# Pairing a nanobody loop with a TOBE domain strand

An exposed β-strand poses a particular chemical problem. Its backbone offers hydrogen bonds, but water already satisfies them, so a binder must match the strand's geometry while also suiting the greasy and charged side chains nearby. Here the site belonged to a TOBE domain-containing protein from Streptomyces, and the binder was a 124-residue nanobody. All structures and binding outcomes below were computed, and none was measured.

Target sequence: MKVAPDARVIAAGDLNDTHVGERFSYENAEGVAFHARIAFVEVRHDLVNVTLDGVVHEGNSVVLGLRPEEELHFTP

Starting nanobody: EVQLVESGGGVVQPGGSLRLSCAASGFTLPIRSMYWYRQAAGIERELIASITDGGFTAYVDSVKGRFTISRDNSENTMYLQMNSLRAEDTGLYYCTALSPLSPKIGELILVLYWGQGTLVTVSS

Numbering is sequential along each chain and follows no antibody scheme. In the starting model, the third binding loop, CDR3, paired its backbone at L108, L110 and L112 with target G65, V63 and S61. Each design was compared with the parent, meaning the best design up to that point. Substitutions, and residues not marked as the target's, belong to the nanobody.

## 1. S50K/E107L

S50 in CDR2 only grazed target E42, as E107 in CDR3 did target G65. The pair was predicted to be tolerated, scoring about level with the parent, which was kept. K50 formed a salt bridge with target E42 and L107 a backbone hydrogen bond with target G65, while framework L47 left target F40. Gains and losses may have cancelled.

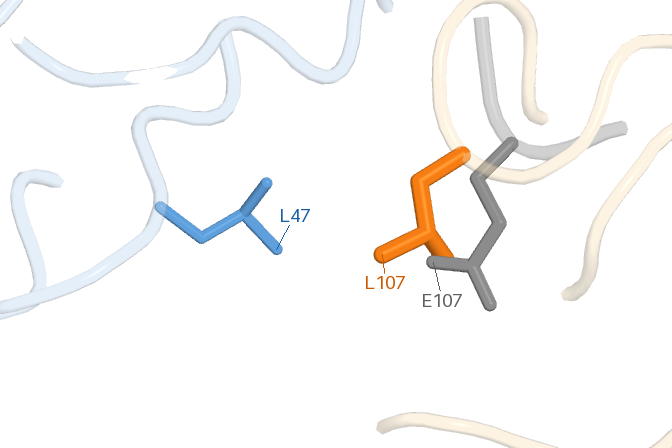
E107L near target L47, with the old side chain gray, the new one orange and the target blue. These views use one predicted model apiece and draw its polar contacts as dashes; the description keeps to bonds found in a majority of the models.

## 2. Y35V/L101G/E107V

Y35 in CDR1 hydrogen-bonded to and lay against target E42, L101 rested on target H57, and E107 skimmed target G65. This design was far inferior by the score and was set aside. It could not be placed reliably on the target. Shrinking the contacting side chains plausibly removed support, though no single substitution can be blamed.

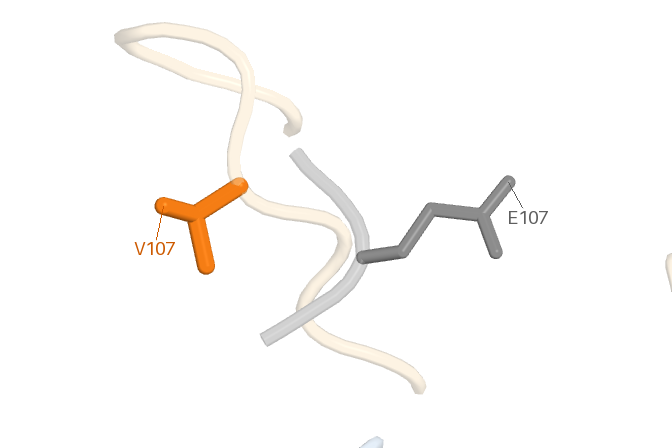
E107V laid onto the parent's pose, with no target residue close enough to draw.

## 3. S33I/A58D

Neither S33 in CDR1 nor A58 in CDR2 had a lasting target contact. The substitutions were predicted to be advantageous, and this design became the parent. I33 packed against target R44, while D58 made no stable contact. Arginine's hydrocarbon stem can accept a nonpolar neighbour, which may explain the gain, although S33I was not tested alone.

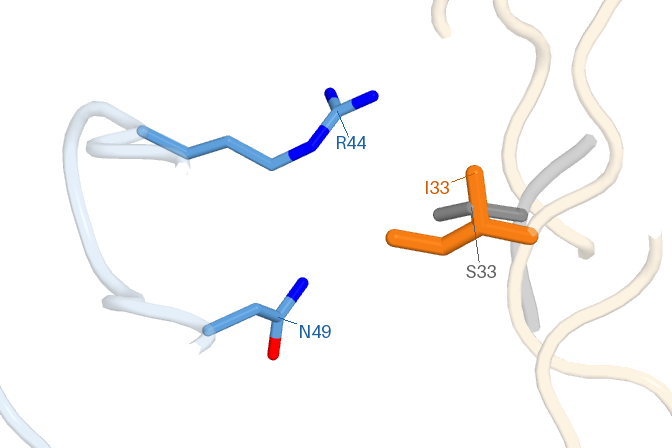
S33I with target R44 and N49.

## 4. T52Y/L98S

T52 in CDR2 brushed target R44, and L98 in CDR3 leaned on target V63. The changes were predicted to be severely damaging and were dropped. No dependable complex emerged. Serine may have removed useful hydrophobic packing, or tyrosine may have crowded the target arginine.

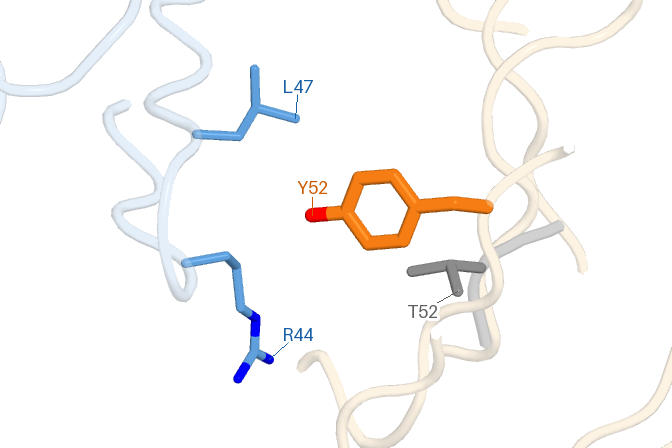
T52Y with target R44 and L47.

## 5. I33Y/Y35F/L101V

I33 touched target R44, Y35 hydrogen-bonded to target E42, and L101 met target H57. By the score, the result was far inferior to the parent, which stayed. Its placement was uncertain. Phenylalanine lacks the hydroxyl that tyrosine offers a carboxylate, but added bulk at 33 or shorter reach at 101 could also have mattered.

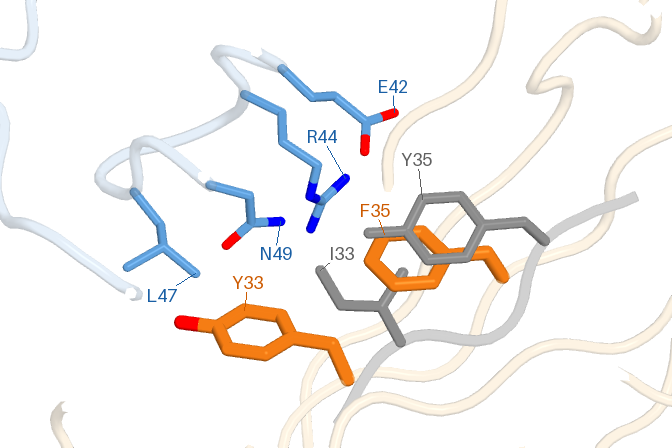
Y35F and I33Y with target E42, R44, L47 and N49.

## 6. L110T/L112S

These leucines paired through their backbones with target V63 and S61, respectively, and L110 also packed against that valine. The design was far inferior by the score and was not kept. Both backbone bonds survived, but the packing at 110 disappeared. New contacts of Y35, L47 and I109 with target N49, E42 and L64, respectively, did not compensate. Backbone pairing alone was apparently insufficient.

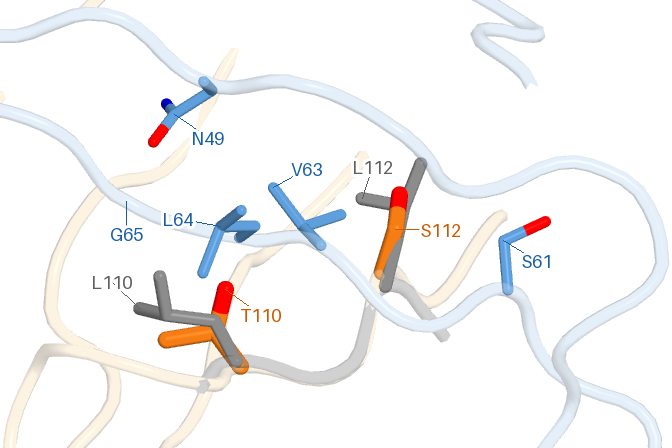
L110T and L112S with target N49, S61, V63, L64 and G65.

## 7. R32L/F56D/I109V

R32 in CDR1 and F56 in CDR2 had no persistent partner, while I109 sat against target F34. The combination was superior by the score and became the parent. D56 made a salt bridge and a backbone hydrogen bond with target R44, although I33 lost its packing there. V109 still reached target F34, and L32 stayed unengaged. Charge pairing is a plausible explanation, but the credit belongs to the set.

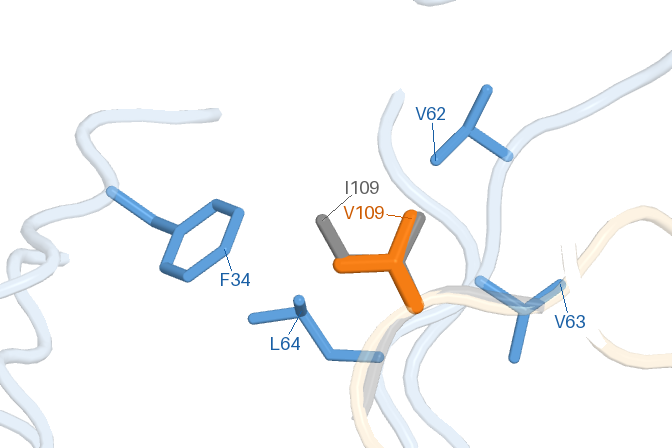
I109V with target F34, V62, V63 and L64.

## 8. L110I/L112F

L110 bonded to and packed against target V63, and the L112 backbone paired with target S61. These substitutions were predicted to be highly damaging, leaving the parent in place. No trustworthy binding arrangement was obtained. Both replacements were hydrophobic, suggesting that shape mattered at one or both positions.

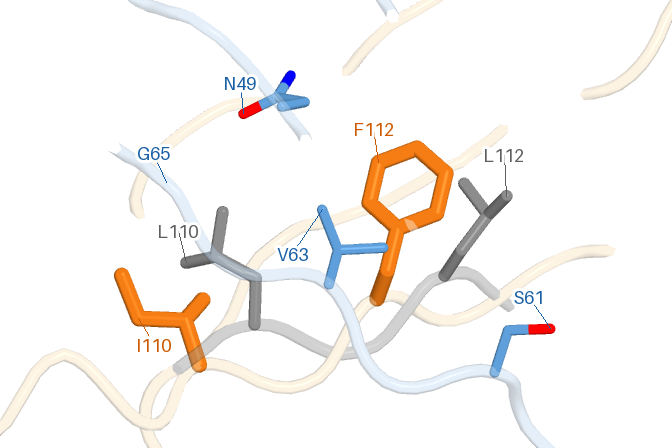
L110I and L112F with target N49, S61, V63 and G65.

## 9. L101D/L108V

L101 lay against target H57, while L108 touched target F34 and paired with target G65. The variant was far inferior by the score and was discarded. With its position unresolved, the cause is conjectural: aspartate may have been costly to bury, or valine too short to replace leucine.

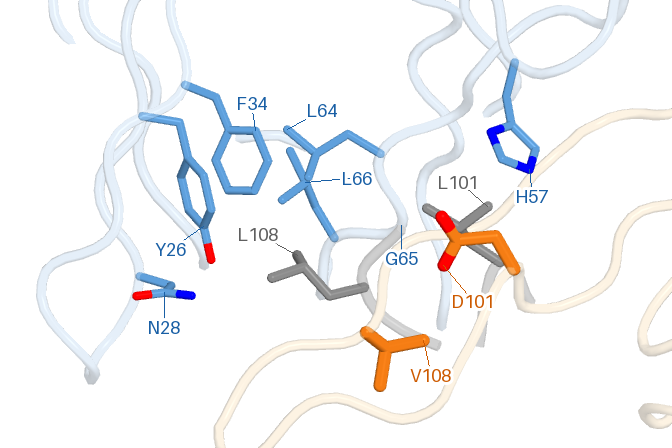
L108V and L101D with target Y26, N28, F34, H57, L64, G65 and L66.

## 10. I105Y/L110S

I105 in CDR3 had no regular contact, whereas L110 engaged target V63 through both backbone and side chain. The pair was predicted to be advantageous and was carried forward as the new parent. Y105 packed against target V32, S110 kept only the backbone bond, and L108 gained contact with target L64. The tyrosine ring may have extended the hydrophobic interface, and packing from position 110 appeared dispensable here.

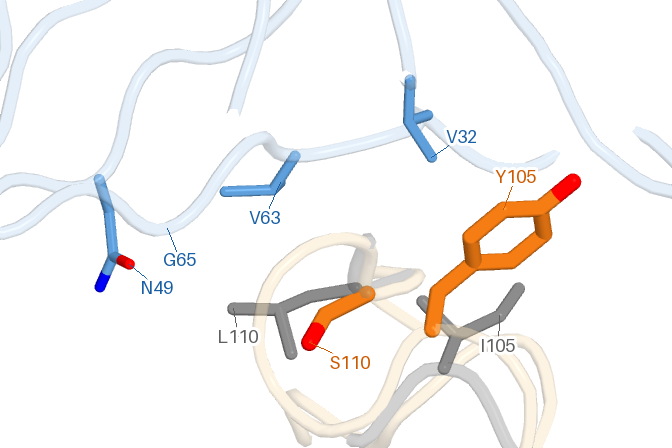
L110S and I105Y with target V32, N49, V63 and G65.

## 11. D56S/L108I/S110R

D56 formed the salt bridge to target R44, L108 nestled against target F34 and L64, and S110 paired with target V63. The set was predicted to be strongly damaging and was not adopted. The bridge vanished, and I108 exchanged target F34 for target Y26. R110 hydrogen-bonded to target N49 and lay across target V63 and G65, but the losses probably outweighed these additions.

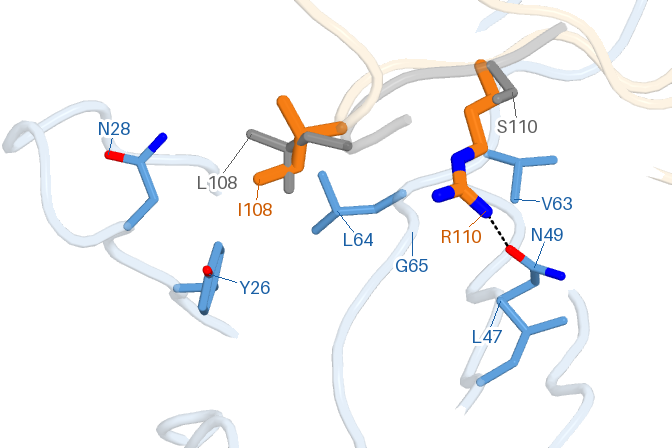
L108I and S110R with target Y26, N28, L47, N49, V63, L64 and G65.

## 12. I33T/Y35V

In this parent, I33 again rested on target R44, and Y35 hydrogen-bonded to target E42. The design was inferior by the score, so the parent stood. Neither new residue held a target contact, and the D56 salt bridge was lost too. CDR1 may therefore have helped position CDR2 against the charged patch.

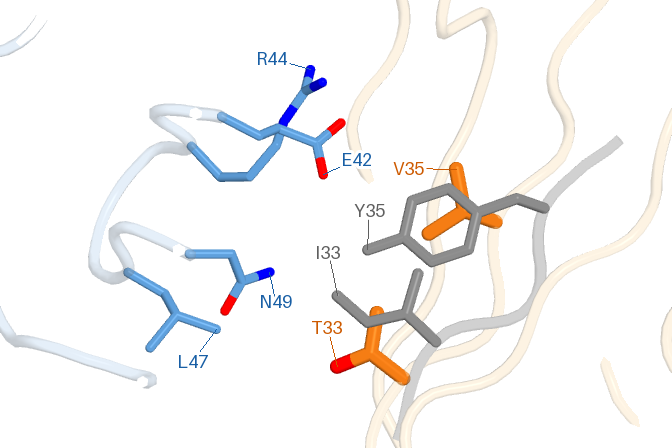
I33T and Y35V with target E42, R44, L47 and N49.

## 13. Y105L/S110L

Y105 touched target V32, and the S110 backbone bonded to target V63. Predicted to be damaging, the changes were dropped. L110 regained its packing against target V63, but L105 found no steady partner. Together with design 10, this suggested that the aromatic contact was worth more than leucine packing at 110, although a benefit from serine itself remained possible.

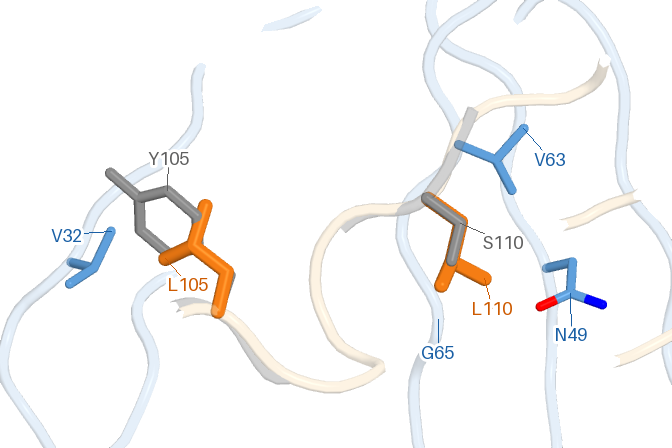
S110L and Y105L with target V32, N49, V63 and G65.

## 14. L108W/S110M/L112H

These positions paired with target G65, V63 and S61, and L108 also contacted target F34 and L64. The result was inferior by the score and did not replace the parent. Pairing persisted, W108 spread over target Y26, N28, V32 and F34, and M110 met target V63. However, the contact with target L64 and the D56 salt bridge disappeared, perhaps because the extra bulk shifted the nanobody.

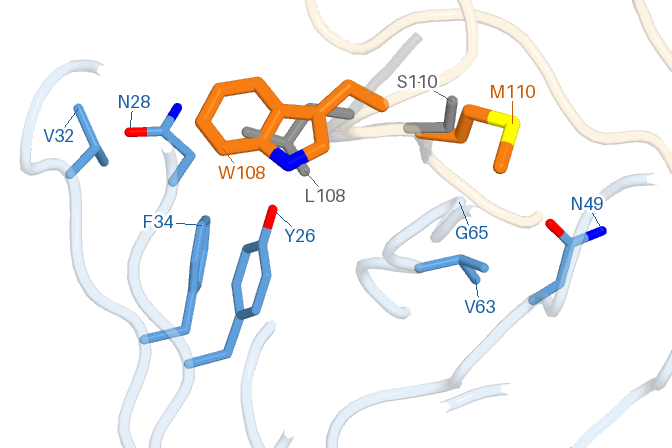
L108W and S110M with target Y26, N28, V32, F34, N49, V63 and G65.

## 15. S50F/L108V/Y113F

S50 now hydrogen-bonded to target R44, L108 packed against target F34 and L64, and Y113 lay on target N60. The combination was predicted to be very damaging and was rejected. F50 replaced the hydrogen bond with packing, V108 retained only its backbone bond, and F113 stayed on target N60. Y35 gained target N49, and Y37 and L47 gained target E42, but the D56 salt bridge broke. Lost packing at 108 and lost polar bonds to the arginine could both have contributed.

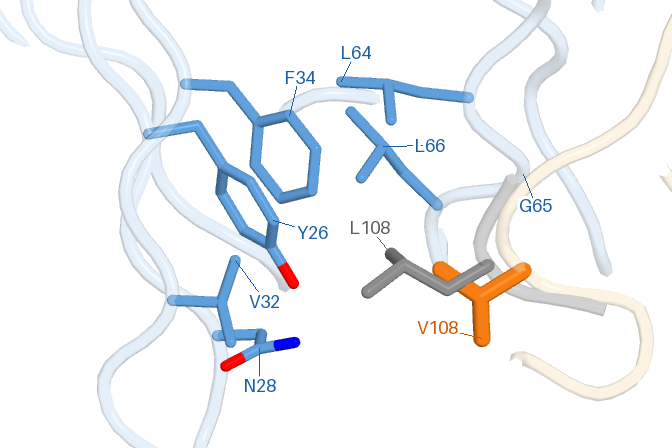
L108V with target Y26, N28, V32, F34, L64, G65 and L66.

## 16. S110M/L112S

S110 and L112 made backbone bonds with target V63 and S61. By the score this design was inferior, and the parent was retained. Those bonds held, M110 added packing against target V63, and Y35 bonded to target N49, yet D56 lost its salt bridge. The local contacts do not explain the decline.

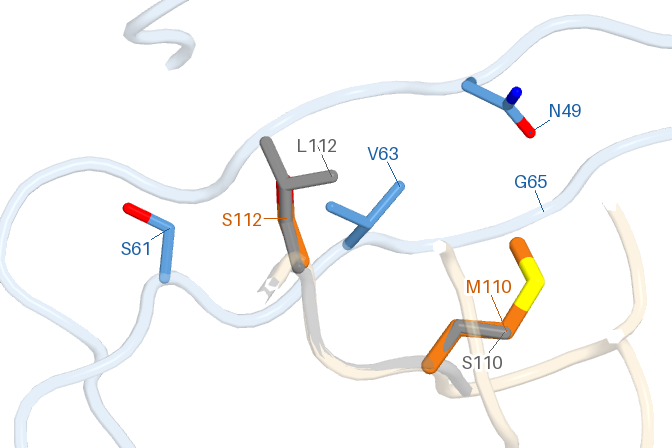
S110M and L112S with target N49, S61, V63 and G65.

## 17. I33V/L108P

I33 leaned on target R44, while L108 touched target F34 and L64 and paired with target G65. The pair was predicted to be severely damaging and was not kept. The model offered no reliable complex. Proline lacks an amide hydrogen and fits strands poorly, so it may have disrupted pairing, though I33V was not tested separately.

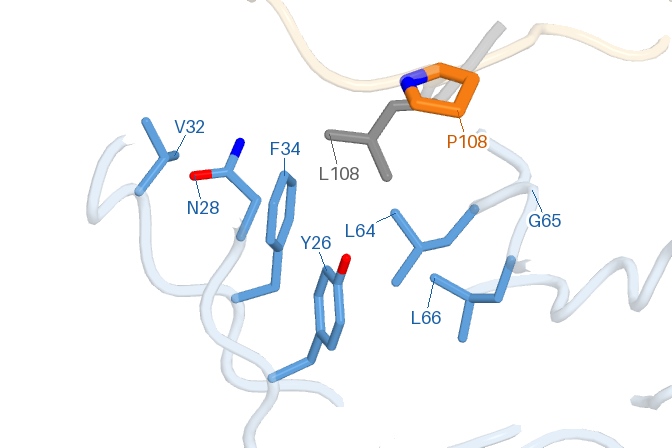
L108P with target Y26, N28, V32, F34, L64, G65 and L66.

## The resulting nanobody

Design 10 was the best overall, far superior to the start by the score and with a confidently predicted interface. It carried R32L/S33I/F56D/A58D/I105Y/I109V/L110S.

Final sequence: EVQLVESGGGVVQPGGSLRLSCAASGFTLPILIMYWYRQAAGIERELIASITDGGDTDYVDSVKGRFTISRDNSENTMYLQMNSLRAEDTGLYYCTALSPLSPKYGELVSVLYWGQGTLVTVSS

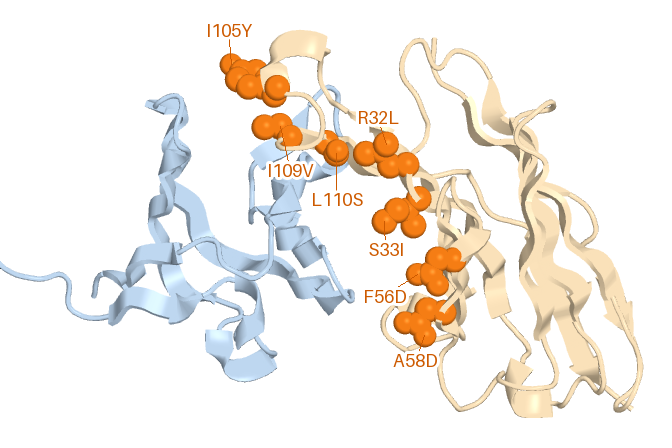
The final complex, with the target pale blue, the nanobody pale orange and side chains that differ from the start as orange spheres.

## What this target wants from a binder

The predictions favored a CDR3 strand paired through positions 108, 110 and 112 with target G65, V63 and S61. Around it they favored nonpolar or aromatic packing: L108 and V109 on target F34, Y105 on target V32, L98 on target V63, L101 and V111 on target H57, and Y113 on target N60. A small serine sufficed at 110 alongside Y105. At the charged patch, the preferred arrangement offered target E42 a hydrogen bond from Y35 and surrounded target R44 with aliphatic I33, polar S50 and acidic D56.

The predictions disfavored every design that replaced Y35, L98, L101, L108 or L112, though each also carried other substitutions. They argued against proline in the pairing strand, and against bulk that added local contacts while sacrificing the salt bridge to target R44.